The target was RecX, a regulatory protein from Aeromonas. Its site comprised helices and neighbouring loops, where a hydrophobic patch lay among polar and charged side chains.

Target sequence: MSENSEKTLTDALNFAMRSLASKESGERELASRLSRSGFDEALCAEVVARCKASGWVDDTRYAAMLVRSLSRRHYGPQKVRFELRRKGLSDSDITAALTCEEPDWFELAADWLARKSKLSELTDAKGRAKLLRSLLGRGFTQEQARYALAQCLSRDTDA

Starting nanobody: EVQLVESGGRLVRTGGSLRLSCAASGFTVSSSNMGWFRQAPGKEREVVAAISAKDGFPWHADFVKGRFTISRDNAKNTVYLQMNSLKPEDTAVYYCAANSPGGGLSGMEYWGQGTQVTVSS

Structure prediction before any mutation:
């Protein structure tokens, strides 16, 4: 029985296609799934290359999907970049996805803060400092976090 | 406007053959990754076969390999599923699906209404 036979390649391709049909992934993640299932490195590389050539796996598409998903959950740009890098996406793919999707980070920060904060926190200096740290922890820039605080305070004082 | 219209599903006997058609409009079938999916009562929808936009490379799930064949007729803008040696477990609603150019197999953007295939003993 040949370890590199056509039957072995067919098995790996079938595994990859079932995986991709169930859940979108990037090239690195697909290779990892194949490796954990017992396919050798050369076979993993061959299958990923075939899937890429046919369009079944696509890092550009995957990056765009992740940016949309994470921004809808109100994460800031620093967190989004970190998560995409962790998935094995290149900096060029990440930058392209952020440029294409163009999330409104300032409004996302303000929207998140509006759901999380109380007026007593917004009007207290210690409360504002804590909320600022929380926004930074979600990956917003300092400028975006300060915008969110100003927006939510202005909105509450007009009421 | 993208539309997918399946046809050809019906009742057949075990061992019989059937050809499903998926007529596409609003896009060219060679520009999109396309697939056939099925869902039996009480089961999750599963991919049966797929055909790549880029190179026309067909793929078939193991449970139908050797029995089902996906094909594409660019002139008729139609994708087919030839189903041979049908078994009762092939009974399901069969869906044709397509994605935008560059899209993958999961999260197919466009779906037909489905066509019922019933395989009797």
């Amino acid at each position: 029985m040949s370890e590199n036979s056509e039957k072995t390649l067919t098995d790996a391709l079938n595994f990859a296609m079932r995986s991709l049909a169930s859940k979108e992934s990037g090239e690195r993640e697909l290779a990892s799934r194949l490796s954990r299932s017992g396919f050798d490195e050369a076979l993993c590389a061959e299958v990923v290359a075939r899937c890429k050539a046919s369009g079944w796996v696509d890092d550009t598409r995957y990056a765009a999907m992740l940016v949309r998903s994470l921004s809808r959950r109100h994460y800031g740009p620093q967190k989004v970049r970190f998560e995409l890098r962790r998935k094995g996406l290149s900096d060029s793919d990440i930058t392209a996805a952020l440029t294409c999707e163009e999330p409104d980070w300032f409004e996302l920060a303000a929207d998140w803060l509006a759901r999380k904060s109380k007026l007593s926190e917004l009007t207290d200096a210690k409360g504002r400092a804590k909320l600022l740290r929380s926004l930074l922890g979600r990956g917003f820039t300092q400028e975006q976090a300060r915008y969110a605080l100003a927006q939510c305070l202005s909105r509450d004082t007009d009421a | 406007e993208v539309q997918l219209v399946e046809s050809g599903g019906r009742l057949v006997r075990t061992g019989g053959s059937l050809r499903l058609s998926c007529a596409a409009s609003g896009f060219t079938v060679s520009s999109s990754n396309m697939g056939w999916f099925r869902q039996a009562p009480g089961k999750e929808r599963e991919v049966v076969a797929a055909i790549s936009a880029k190179d026309g490379f067909p793929w078939h799930a193991d449970f139908v390999k050797g029995r089902f064949t996906i094909s594409r007729d660019n002139a008729k803008n139609t994708v087919y599923l030839q189903m041979n040696s049908l078994k009762p477990e092939d009974t399901a609603v069969y869906y044709c699906a397509a994605n935008s150019p560059g899209g993958g197999l999961s999260g197919m953007e466009y779906w037909g209404q489905g066509t019922q295939v019933t395989v009797s003993s």

Numbering ran sequentially along each chain, without an antibody scheme. All structures and outcomes were computed, so even plausible effects on binding remained unmeasured predictions.

At the outset, the nanobody's Leu105, in CDR3, lay against target Met17, Ala21 and Trp56. Its CDR2 loop gathered around target Ser54, while its Trp59 and Asp62 reached target Asn14. Each step altered the parent, the best design so far, and swaps were kept only if the variant came out ahead.

The first step, p.Lys54Trp with p.Leu105Met, came out behind in the prediction. The binder's Lys54, in CDR2, had rested on target Ser54, and its Leu105 on the hydrophobic patch. The variant had no reliable pose, and either the lost charge or the loss of leucine's branched shape might have mattered.

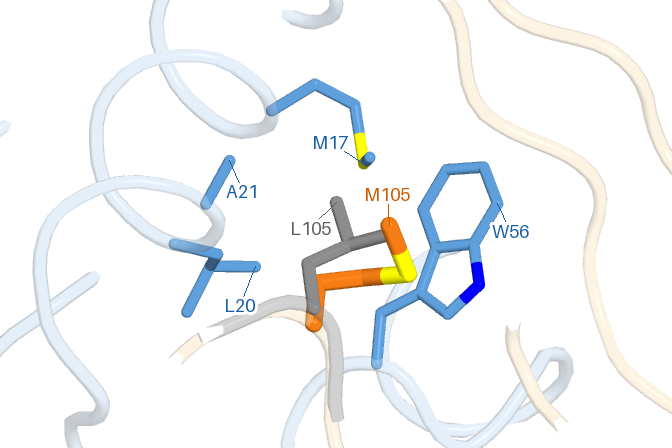
The p.Leu105Met swap beside target Met17, Leu20, Ala21 and Trp56, with the old side chain gray, the new orange and target residues blue. Here and below, any dashes link polar atoms that lie close in one sampled model; a bond that most other predictions lack is treated as absent in the text.

Pairing p.Lys54Met with p.Asp55Ser also left the design behind. Both original residues had touched target Ser54, the aspartate through a hydrogen bond. Two charges left CDR2 together, and the new contacts could not be modelled with confidence.

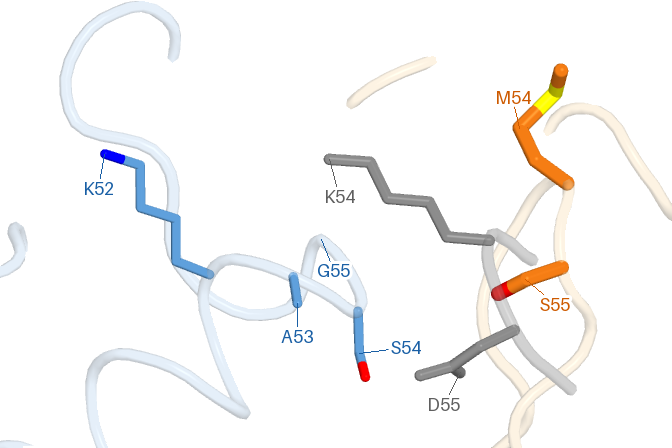
The p.Lys54Met and p.Asp55Ser swaps near target Lys52 through Gly55.

The prediction put p.Asn33Leu with p.Ser106Ile behind the parent. Binder Asn33, in CDR1, had leaned on target Trp56, while binder Ser106 had hydrogen-bonded to the backbone of target Leu20 and Glu24. Isoleucine lacked the hydroxyl for the latter bond, a possible cost, though no dependable pose emerged.

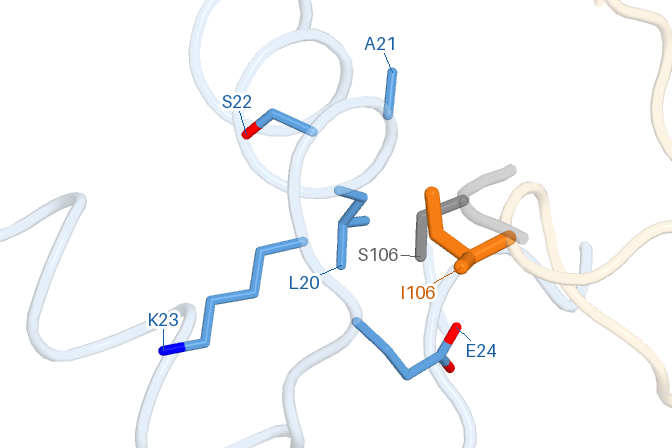
The p.Ser106Ile swap beside target Leu20 through Glu24.

With p.Lys54Arg and p.Gly102Thr, the design came out ahead in the prediction and became the parent. Binder Arg54 still touched target Ser54 and added a hydrogen bond to the backbone of target Lys52, plausibly through the longer reach of its guanidinium group. Binder Thr102, in CDR3, kept glycine's backbone bond to target Arg61. Neither swap was tested alone.

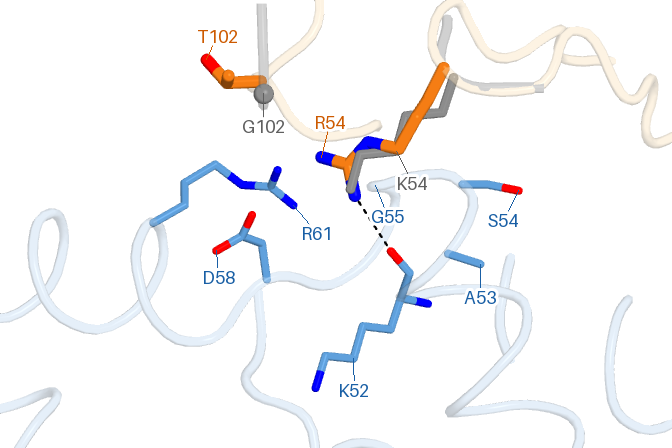
The p.Lys54Arg and p.Gly102Thr swaps with target Lys52, Ser54, Asp58 and Arg61.

Next, p.Ser52Phe with p.Asp55Tyr came out far behind. Binder Ser52, in CDR2, had nestled against target Ser54 and Trp56, bonding to the former's backbone, while binder Asp55 bonded to the same serine. The variant could not be placed reliably; perhaps two aromatic rings crowded this close polar contact.

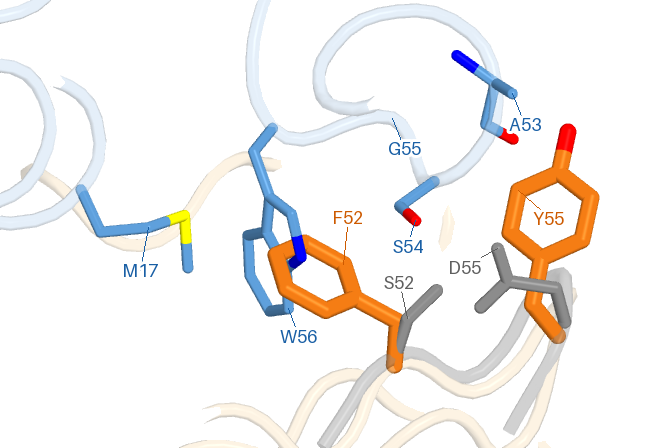
The p.Ser52Phe and p.Asp55Tyr swaps, laid onto the parent's pose, near target Met17, Ser54 and Trp56.

Combining p.Ser52Tyr with p.Asp55Ser likewise fell far behind in the prediction, without a trustworthy pose. Both of the binder's hydrogen-bond partners for target Ser54 were again replaced. A small residue at binder position 55 brought no rescue, consistent with limited room at 52.

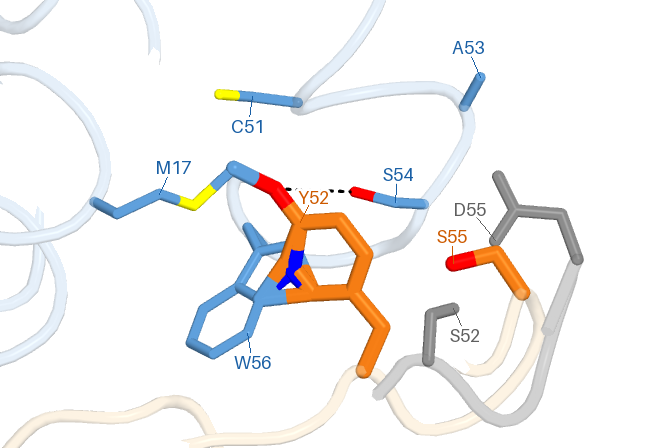
The p.Ser52Tyr and p.Asp55Ser swaps among target Met17, Cys51, Ser54 and Trp56.

A step carrying p.Met34Val and p.Leu105Tyr finished far behind. Binder Met34, in CDR1, had only grazed target Trp56, whereas binder Leu105 had sat squarely on the hydrophobic patch. A larger, hydroxyl-tipped ring may have fitted poorly there, but the pose was uncertain and the valine could also have contributed.

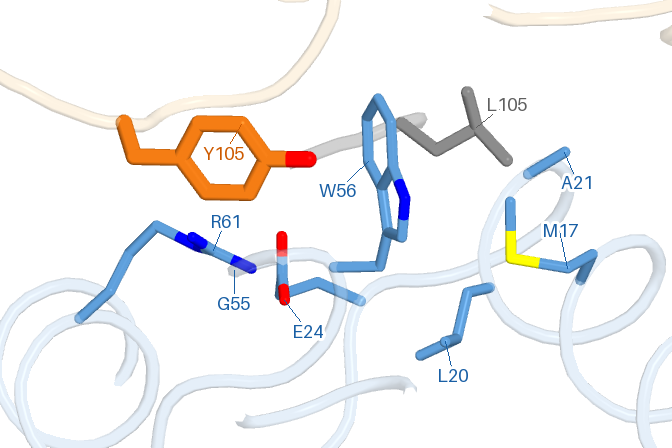
The p.Leu105Tyr swap, overlaid on the parent's pose, with target Met17, Leu20, Ala21 and Trp56.

The swaps p.Ser52Gln and p.Asp55Tyr came out far behind in the prediction. Glutamine could in principle hydrogen-bond to target Ser54 as serine had, yet no convincing pose resulted. Polarity may not have made up for extra length, although the accompanying tyrosine clouded that inference.

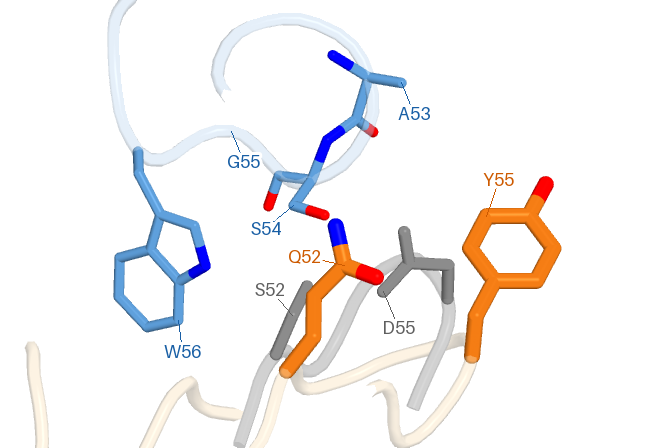
The p.Ser52Gln and p.Asp55Tyr swaps, set on the parent's pose, beside target Ala53 through Trp56.

Introducing p.Arg54Trp with p.Asp55Tyr put the design far behind. Bulky rings replaced the charged side chains that had bonded to target Ser54 and the backbone of target Lys52. Where the rings would lie remained unresolved.

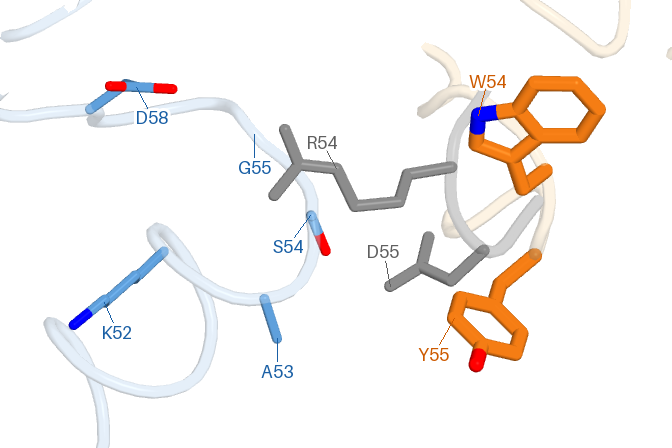
The p.Arg54Trp and p.Asp55Tyr swaps near target Lys52, Ser54 and Asp58.

The pair p.Arg54Lys and p.Gly103Leu came out about level with the parent, which was retained. Lysine kept the contact with target Ser54 but not the bond to target Lys52, and binder Thr102 lost its bond to target Arg61. In CDR3, leucine merely brushed target Gly55 and Arg61, as glycine had. Neither lost bond therefore seemed indispensable.

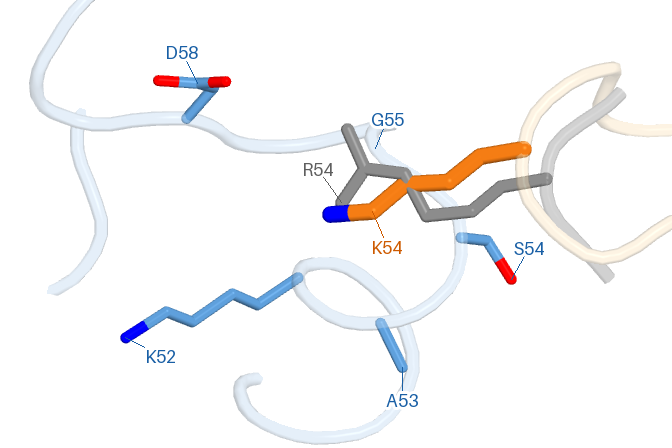
The p.Arg54Lys swap beside target Lys52, Ser54 and Asp58.

Together, p.Pro58Ala and p.Gly103Glu came out ahead in the prediction, and both were carried forward. Binder position 58, in CDR2, made no lasting target contact before or after, and the glutamate only skimmed target Gly55 and Arg61. Binder Arg54 lost its bond to target Lys52 and now lay near the like-charged target Arg61, in a salt bridge with target Asp58. The contacts did not clearly explain the gain.

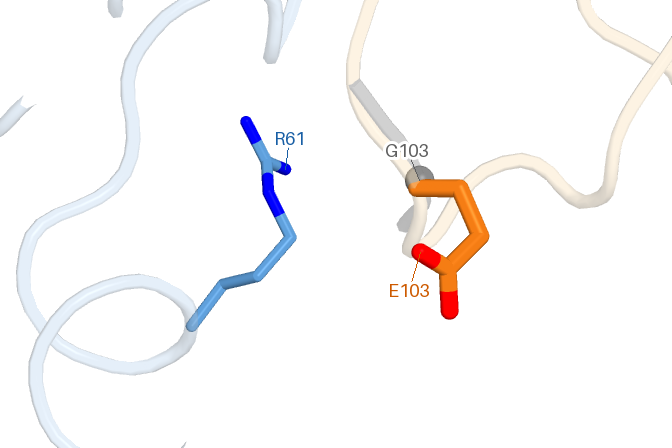
The p.Gly103Glu swap beside target Arg61.

Against this parent, p.Arg54Leu with p.Glu103Thr landed far behind. Leucine still touched target Ser54 but gave up the contact with target Gly55 and the salt bridge to target Asp58; threonine hardly reached target Arg61. At target Asn14, binder Asp62 lost contacts while binder Trp59 gained a hydrogen bond. The missing charge pair was one plausible cause.

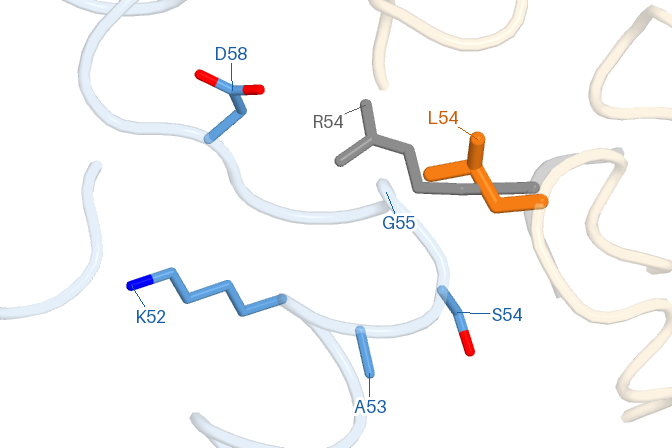
The p.Arg54Leu swap with target Ser54, Gly55 and Asp58.

The prediction placed p.Arg54Asn with p.Ser106Leu far behind as well. The shorter, neutral asparagine held no consistent target contact. Leucine stayed against target Ala21 and Lys23, but serine's bonds to the backbone of target Leu20 and Glu24 disappeared. The pose shifted and binder Asp55 lost its bond to target Ser54, suggesting that polar contacts had helped to position both binder loops.

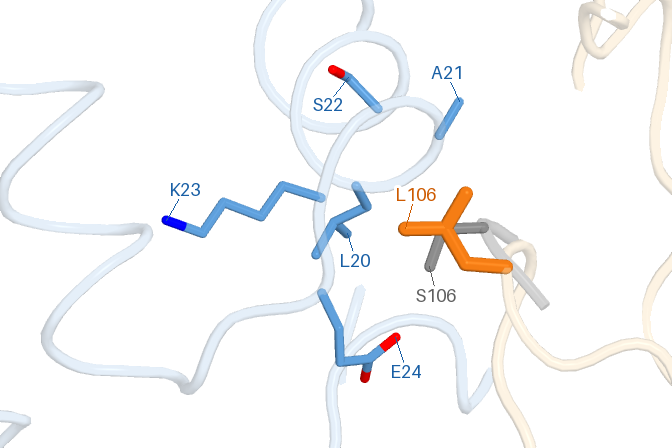
The p.Ser106Leu swap along target Leu20 through Glu24.

With p.Arg54His and p.Asp55Tyr, the variant came out far behind. Histidine, shorter and mostly uncharged, was presumably a poor partner for target Asp58, while tyrosine replaced an aspartate bonded to both backbone and side chain of target Ser54. No firm pose was available to check either explanation.

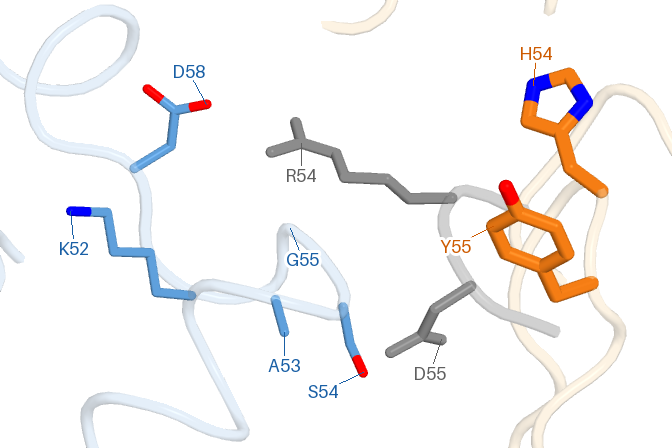
The p.Arg54His and p.Asp55Tyr swaps, laid onto the parent's pose, near target Ser54, Gly55 and Asp58.

The step combining p.Phe57Trp and p.Pro101Ala came out ahead in the prediction and supplied the new parent. In CDR2, binder Phe57 had lacked a stable contact in the outgoing parent, whereas tryptophan spread across target Leu13, Met17, Arg50 and Trp56. Binder Asp55 gained a salt bridge to target Arg50, though binder Trp59 left target Leu13. Position 101, in CDR3, held no regular contact either way, so the broader ring was the likelier contributor, but it was not tested separately.

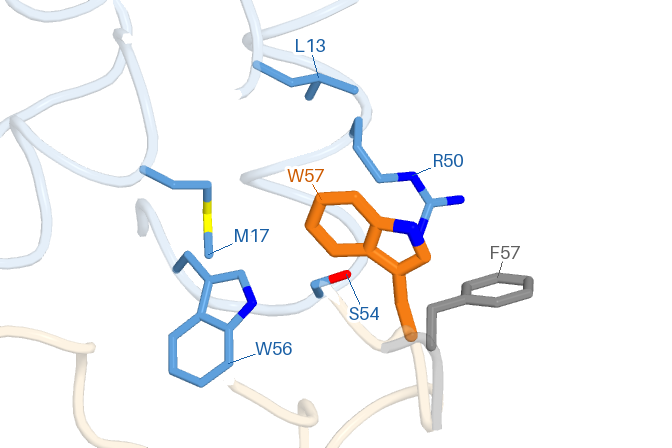
The p.Phe57Trp swap among target Leu13, Met17, Arg50 and Trp56.

Then p.Trp57Glu with p.Gly104Asp came out behind. Glutamate hydrogen-bonded to target Ser54 and Trp56, and aspartate, replacing a CDR3 glycine that had scarcely met the target, formed a salt bridge with target Arg73. The pose moved, however, parting binder Val47 from target Ala21. The new polar contacts apparently did not repay the lost packing.

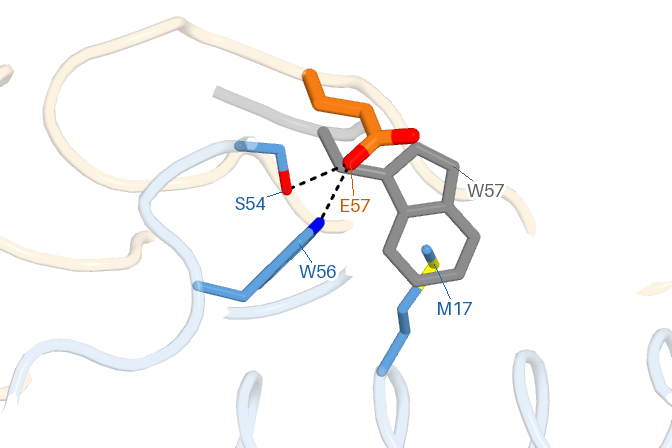
The p.Trp57Glu swap, with the parent laid onto the new pose, beside target Met17, Ser54 and Trp56.

The swaps p.Ser52Thr and p.Ser106Thr came out far behind in the prediction. Both serines had hydrogen-bonded to the target's backbone, at Ser54 and at Leu20 and Glu24 respectively. Threonine kept the hydroxyl and added only a methyl group, yet no credible pose remained, suggesting that at least one position had little room for branching.

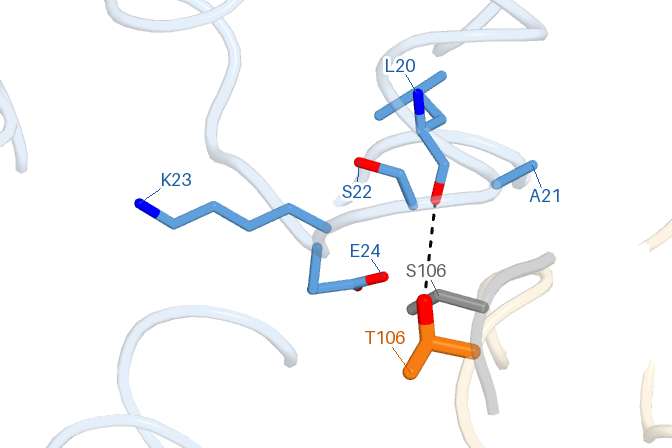
The p.Ser106Thr swap next to target Leu20 through Glu24.

The best design overall carried p.Lys54Arg, p.Phe57Trp, p.Pro58Ala, p.Pro101Ala, p.Gly102Thr and p.Gly103Glu. It came out far ahead of the start in the prediction, with a confidently modelled interface.

Final nanobody: EVQLVESGGRLVRTGGSLRLSCAASGFTVSSSNMGWFRQAPGKEREVVAAISARDGWAWHADFVKGRFTISRDNAKNTVYLQMNSLKPEDTAVYYCAANSATEGLSGMEYWGQGTQVTVSS

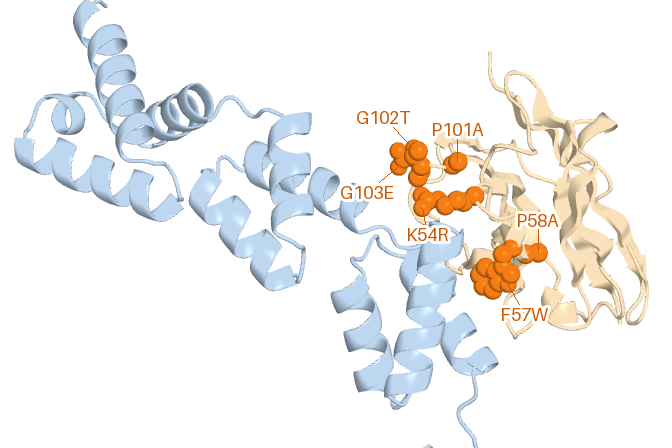
The whole final complex, with the target pale blue, the binder pale orange and side chains differing from the start as orange spheres.

The predictions favoured a binder that covered the hydrophobic patch around target Met17 and Trp56, using leucine at binder position 105 and tryptophans at 57 and 59. At the rim, they favoured a long, positive side chain at binder position 54, near target Asp58, and aspartate at 55, facing target Arg50 and Ser54. Small serines at binder positions 52 and 106 suited the close approach to the target's backbone. The binder's Thr102 and Glu103 bonded to target Arg61 through their main chain, leaving their side-chain preferences less clear. Because swaps came in pairs, the things to avoid were inferred too: enlarging the two serines, replacing the binder's Leu105, removing the charges at its positions 54 and 55, and trading its ring at 57 for an acid.